The binder covers a surface of the signal recognition particle 19 kDa protein made up of helices, short stretches of strand and the loops between them. All structures and effects described here come from a structural model and are likely predictions, unverified by experiment.

Target sequence: MESSRKFSGKKVVIYPSYLDSHLSRRMGRKVPLQLSIPKPSAREITLIAERLGLNPIVEQKKYPKRWWEDKERVVVGKVGSKRKTLLMIAAELKKSREQKASSEQ

Starting design, a helical minibinder of 93 residues: SEEEEREEFREGVLEFLDDYIDNAFDDEDADPREVAEQADYKLENIERKAGDEMPEDLRRKLRAIVRDFRREVRNNPGQDLESMKRFLRARLQ

Co-folded model of the target and the binder:
């Protein structure tokens, strides 16, 4: 059983839904709308966490084929608190999306 | 088979909920009342998306768990996060 309990105290588990601007907080978003982006991926979160030095690990969950929730999660090193770590990743991810969108134009 | 697919679905839902419980309270500032409302939404979403494929006994079990969890939070607003995780884990087994 590979639950997030083994990461308590040193790591933070980040689901893409936590950062998704298409979701309400009741639906699973954990950051302010202003710090969220549409449809974030585990890959994007991993790249941001690597840039921030948080040693990310991607974990794949074994859910049914037709599962609608996040099947991947990113485990990152904790900075201060879980809330602080999440907000740091959210801010950098949003900044990265905005820079990428400008470059592609 | 259809029976194997239903059992895989049940196991998947239970695994998802076990992971959800572990992570719902990993924010030190988690508000149990918000977590209870989110749990209610998660159950509604699972029922809606699964439709008639949801085993009836599983549906009843999950509704009872969420109802009992909401009552527990309402009646014990100062209860700590670990106690609430234990409450939910015990009922999912």
């Amino acid at each position: 059983m590979e639950s997030s309990r083994k990461f308590s105290g040193k790591k933070v588990v980040i689901y893409p839904s936590y950062l998704d601007s298409h979701l309400s907080r009741r639906m699973g978003r954990k950051v302010p709308l202003q710090l969220s982006i549409p449809k974030p991926s585990a890959r994007e979160i991993t790249l941001i966490a690597e840039r921030l030095g948080l040693n990310p690990i991607v974990e794949q969950k074994k859910y049914p084929k037709r599962w609608w929730e996040d099947k991947e999660r990113v485990v990152v090193g904790k900075v201060g608190s879980k809330r602080k770590t999440l907000l740091m990743i959210a801010a950098e991810l949003k900044k990265s999306r905005e820079q990428k969108a400008s470059s592609e134009q | 088979s259809e029976e194997e697919e239903r059992e895989e679905f049940r196991e998947g839902v239970l695994e998802f909920l076990d992971d959800y419980i572990d992570n719902a309270f990993d924010d030190e500032d988690a508000d149990p009342r918000e977590v209870a409302e989110q749990a209610d939404y998660k159950l509604e979403n699972i029922e809606r998306k699964a439709g008639d494929e949801m085993p009836e006994d599983l549906r009843r079990k999950l509704r009872a768990i969420v109802r009992d969890f909401r009552r527990e939070v309402r009646n014990n607003p100062g209860q700590d996060l670990e106690s609430m995780k234990r409450f939910l884990r015990a009922r999912l087994q």

The starting design has no reliable placement on the target, so its contacts cannot be assigned.

Step 1 combines E15P and D26E in binder helix 1 with K49E in helix 2, and is predicted to impair binding. The placement remains uncertain. Proline may disturb the helix, but the replacements cannot be judged separately.

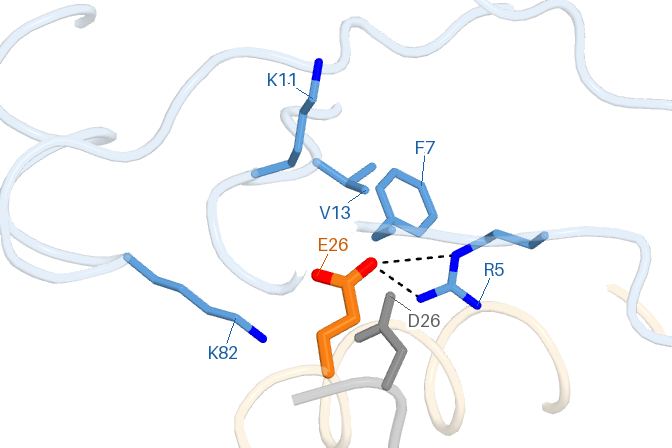
D26E near target R5, F7, K11, V13 and K82, with the old binder laid onto the new pose, the old side chain gray, the new one orange and target residues blue. Only one of the repeated predictions is pictured each time, with dashes for its possible hydrogen bonds; a bond that most other predictions lack is treated as absent in the text.

Step 2 makes E53A in a binder loop, and the variant is predicted to bind worse than the start. A negative charge is removed, but with neither design settled on the target, no contact explains the result.

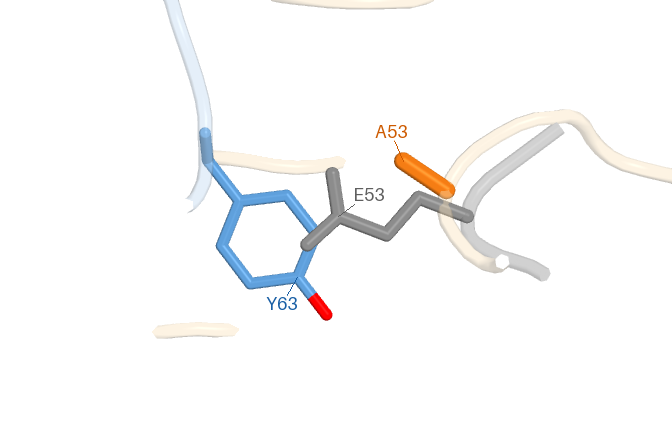
E53A and target Y63, with the old binder laid onto the new pose.

In step 3, N45W in helix 2 is predicted to impair binding. Exchanging a small amide for a bulky indole leaves the binder's position unresolved.

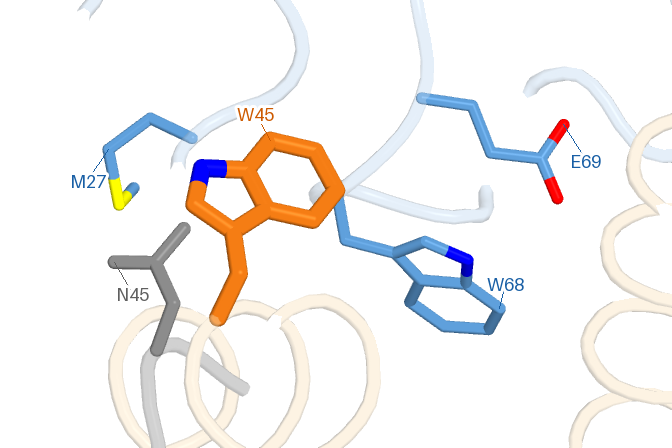
N45W with target M27, W68 and E69.

Step 4, R89F in helix 4, also gives a design predicted to bind worse. An aromatic ring replaces a positive charge, and no defined interface emerges.

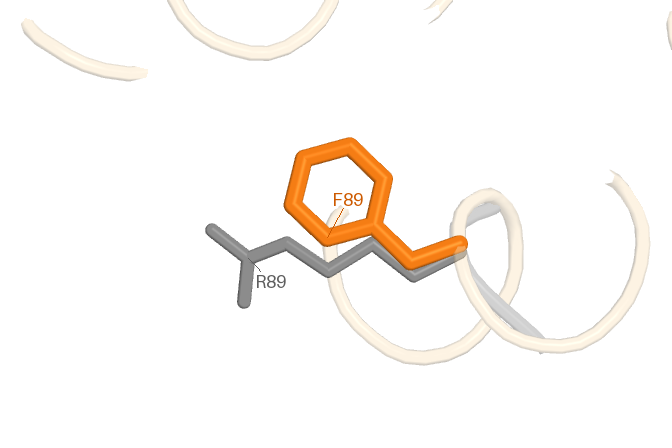
R89F, with the old binder laid onto the new pose and no target residue close enough to draw.

Step 5 introduces I46E in helix 2 and is predicted to impair binding. A charge in place of a hydrophobic side chain could destabilize the binder's fold, though there are no dependable contacts to consult.

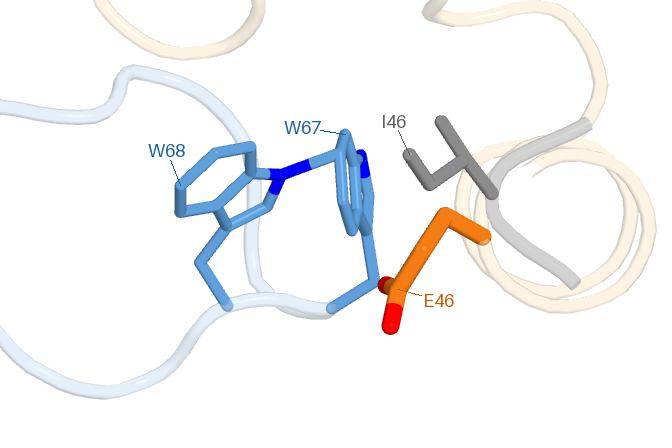
I46E near target W67 and W68, with the old binder laid onto the new pose.

With Q38N in helix 2, the step 6 design is predicted to bind worse. The amide is kept on a shorter side chain, and the placement is still unclear.

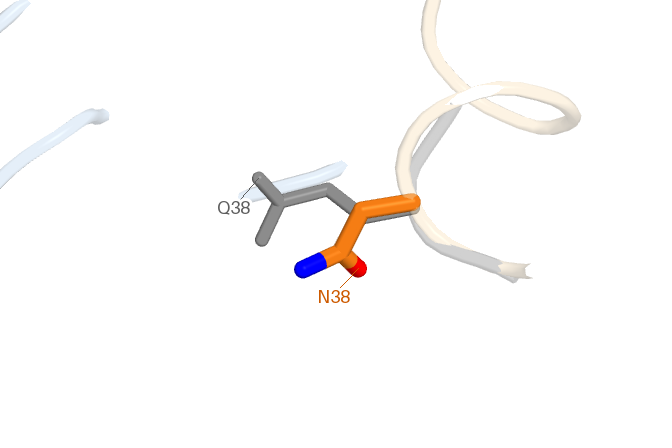
Q38N, with the old binder laid onto the new pose and no target residue within drawing range.

Step 7 pairs V13P with N23D in helix 1, a combination predicted to impair binding. Proline removes a backbone hydrogen bond donor and aspartate adds a charge, but without a trustworthy pose the cause is unknown. The start remains the running best.

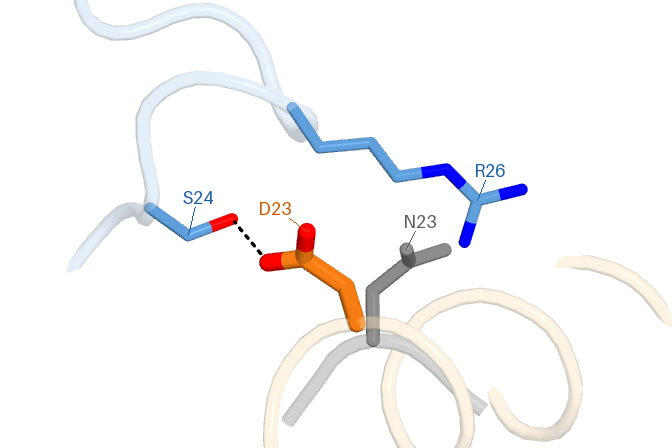
N23D near target S24 and R26, with the old binder laid onto the new pose.

Step 8 places D27Y in the loop after helix 1 and is predicted to improve binding greatly. The binder now takes a defined position, with Y27 lying against target Y18, K30, K82, R83 and L86. This pocket offers an aromatic ring, a leucine and the long hydrocarbon stems of basic residues. Tyrosine probably fills it in a way that a short aspartate cannot, even though aspartate's charge complements the surroundings. D27Y is carried forward.

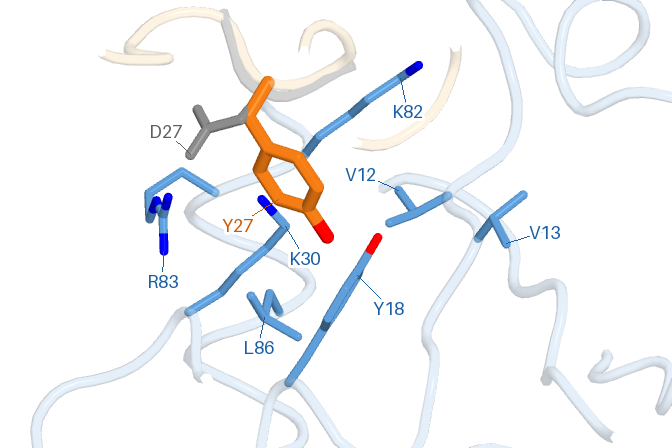
D27Y among target V12, V13, Y18, K30, K82, R83 and L86.

In step 9, A24M in helix 1 is predicted to impair binding. Methionine only grazes target K30, as alanine does. Elsewhere, binder D22, E34 and Q38 lose their packing against target S4, R25 and R26, respectively. The larger side chain seems to shift the interface without adding useful contact.

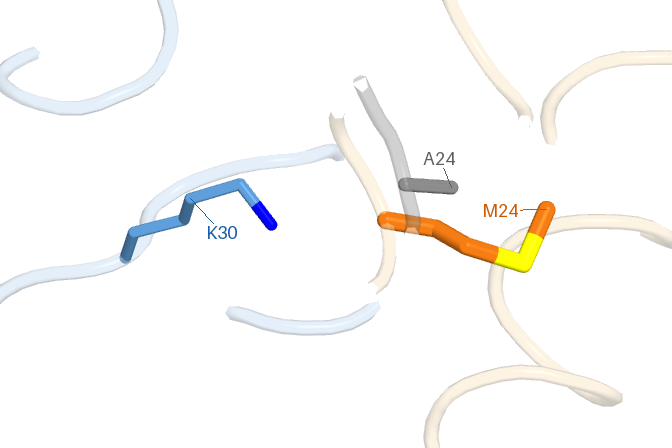
A24M beside target K30.

Step 10 makes G12H in helix 1 and E34G in helix 2, and the result is predicted to bind worse. Position 12 trades faint contact with target Y63 and P64 for packing on W67. Position 34 gives up both its packing and its salt bridge with target R25. That loss, together with glycine's flexibility in a helix, may outweigh the new contact, although neither replacement is tested alone.

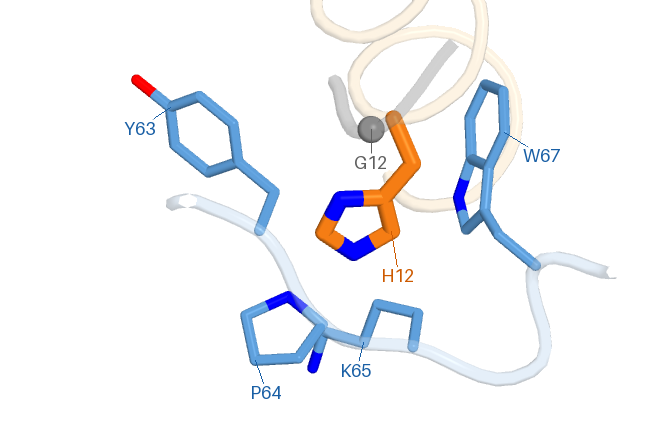
G12H with target Y63, P64, K65 and W67.

Step 11, D19L in helix 1, is predicted to impair binding severely. In the running best, D19 forms salt bridges with target K61 and R73 and hydrogen bonds with Y15 and S4, including the S4 backbone. Leucine's side chain can make none of these, and the binder loses its defined position. This polar cluster appears to depend on the carboxylate.

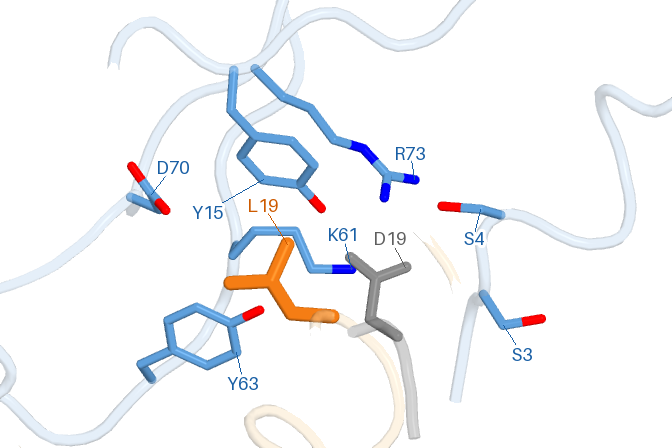
D19L near target S4, Y15, K61, Y63 and R73, with the variant laid onto the earlier pose.

Step 12 combines E11R in helix 1 with A50G in helix 2, and the design is predicted to bind better. Neither position holds a lasting contact with the target before or after. Elsewhere, binder D19 gains a hydrogen bond to target Y63 and the backbone of binder D26 gains one to target K82, while binder E37 stops packing against target R26. The benefit seems indirect and cannot be assigned to either replacement. Both join the running best.

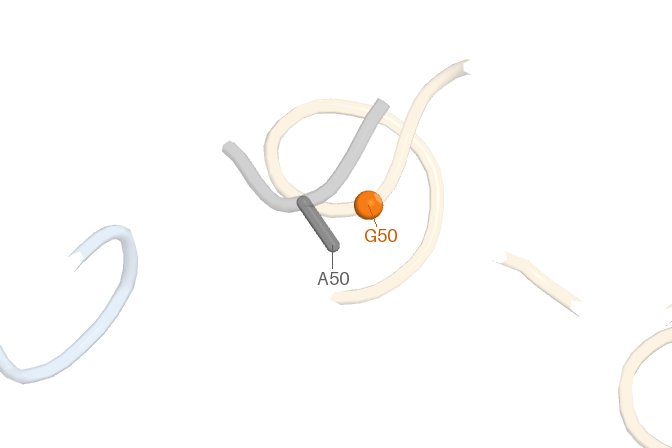
A50G, with no target residue close enough to draw.

Step 13 brings together V13Y in helix 1, E28L in the following loop and Q38H in helix 2, and is predicted to impair binding greatly. Beforehand, V13 rests against target W67, E28 packs against target K82 and hydrogen bonds to its backbone, and Q38 lies against target R26 while bonding to the backbone of R25. The variant has no reliable placement. Lost backbone hydrogen bonds or crowding by the tyrosine could each contribute.

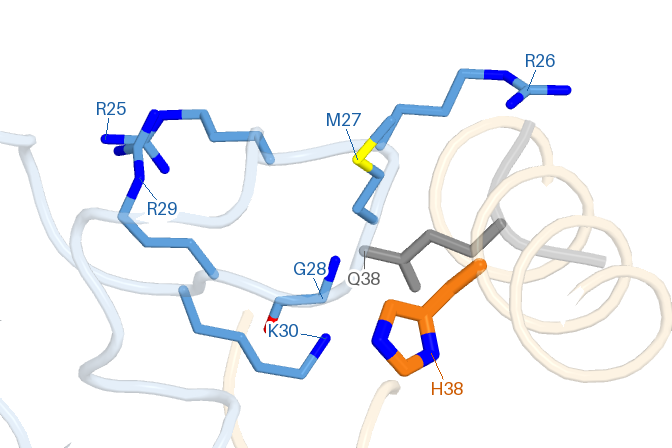
Q38H beside the target stretch from R25 to K30.

In step 14, Q38L and E44D in helix 2 give a design predicted to bind far worse. The pose again becomes uncertain. Leucine cannot reproduce glutamine's hydrogen bond to the target R25 backbone, while aspartate keeps the charge that E44 pairs with target R26 but has less reach. This step alone cannot separate the two effects.

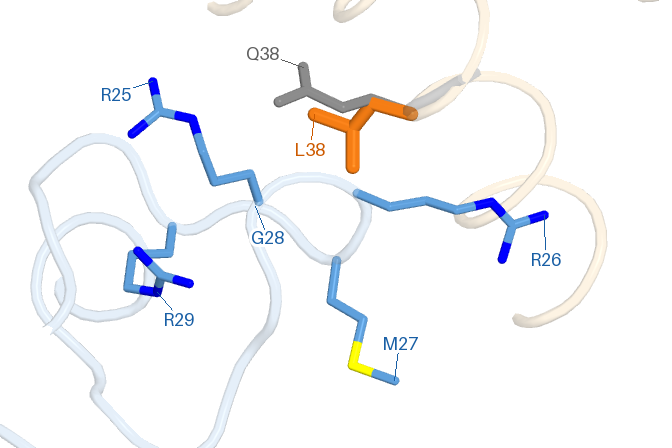
Q38L near target R25 to R29, with the variant laid onto the earlier pose.

Step 15 makes D29S in the loop after helix 1, which is predicted to impair binding sharply. D29 packs against target R83 and forms a salt bridge with it, whereas the serine variant has no settled position. Since R83 also lines the pocket for binder Y27, the charge pair may help hold the whole loop in place.

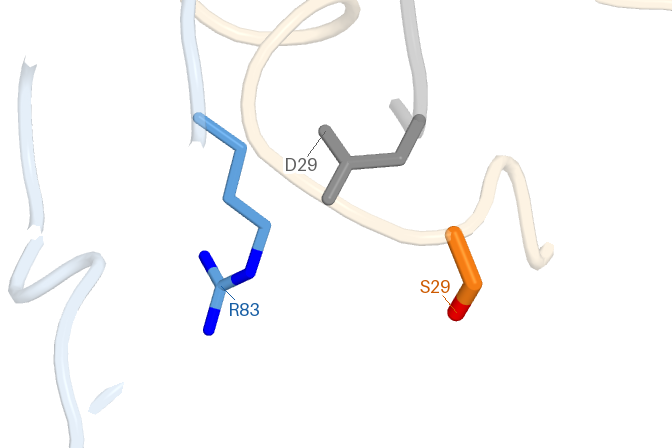
D29S beside target R83.

Step 16 combines Y20F in helix 1 with E34L and E37D in helix 2, and is predicted to improve binding. Position 20 has no persistent target contact in either form. L34 keeps the packing against target R25 without the salt bridge, and D37 packs against target R26 where E37 forms a salt bridge. Alongside step 10, this suggests that covering the stem of R25 matters more than pairing with its charge, though no replacement is isolated. All three are carried forward.

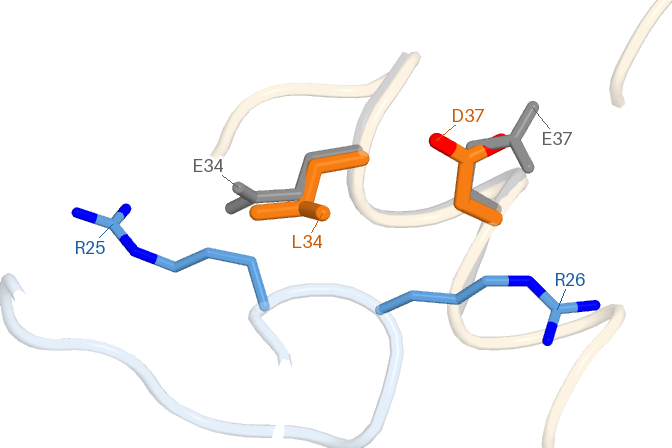
E34L and E37D with target R25 and R26.

Step 17, E15A in helix 1 with E44D in helix 2, is predicted to leave binding about the same. A15 packs against target Y63, where E15 only brushes K62 and Y63, and D44 retains the salt bridge to target R26. Binder D19 loses its hydrogen bond to Y63 and binder D40 its salt bridge to R26, so gains and losses may cancel. The tolerance of E44D here points to Q38L as the likelier cause in step 14. The running best is unchanged.

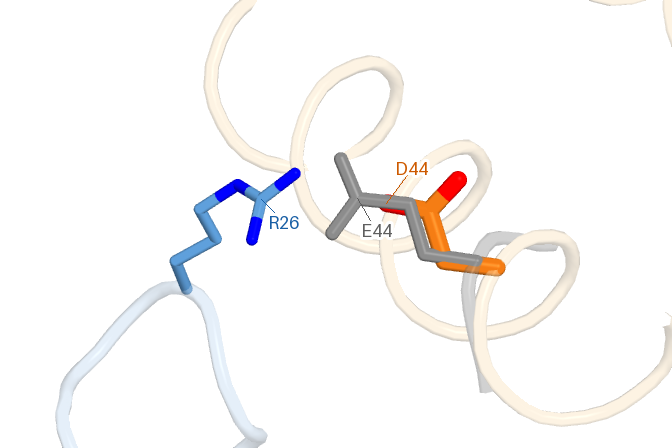
E44D beside target R26.

The best design overall comes from step 16. It carries E11R, Y20F, D27Y, E34L, E37D and A50G, has a confidently modelled interface and is predicted to bind far better than the start.

Final sequence: SEEEEREEFRRGVLEFLDDFIDNAFDYEDADPRLVADQADYKLENIERKGGDEMPEDLRRKLRAIVRDFRREVRNNPGQDLESMKRFLRARLQ

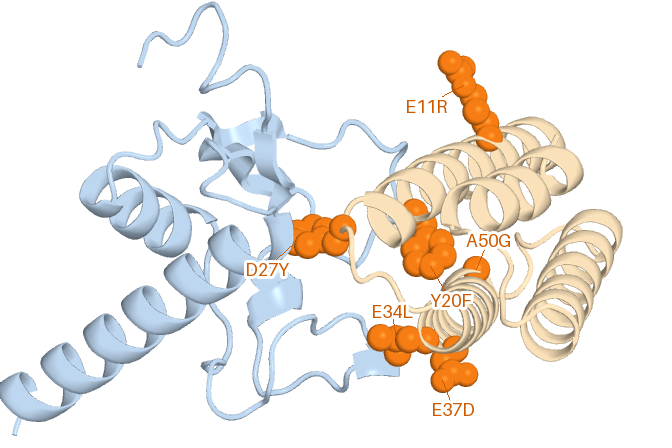
The whole final complex, with the target pale blue, the binder pale orange and side chains that differ from the start as orange spheres.

Against this target, the predictions favor an aromatic anchor surrounded by acidic and hydrogen-bonding side chains. The anchor is tyrosine at binder position 27, which in the final model sits among target V12, Y18, K30, K82, R83 and L86 and hydrogen bonds to the V13 backbone. Beside it, binder D26 and E28 hold target K82, and D29 pairs with target R83. On helix 1, aspartate is favored at position 19 to engage target K61, R73, Y15 and Y63, supported by binder F16 and N23.

On helix 2, the predictions favor glutamine at 38 for the target R25 backbone, a side chain at 34 that can pack against R25, and acidic residues at 37, 40 and 44 around target R26, with either acid apparently acceptable at 44. Binder Y41 covers target R26 and M27, K42 and N45 meet target E69, K49 rests on target W68, and E53 pairs with target R66. The clearest things to avoid are uncharged replacements like those tried at 19 and 29, and added bulk at 24. Every variant that replaces Q38 or puts proline in helix 1 is also predicted to bind worse, although most of those carry other replacements too.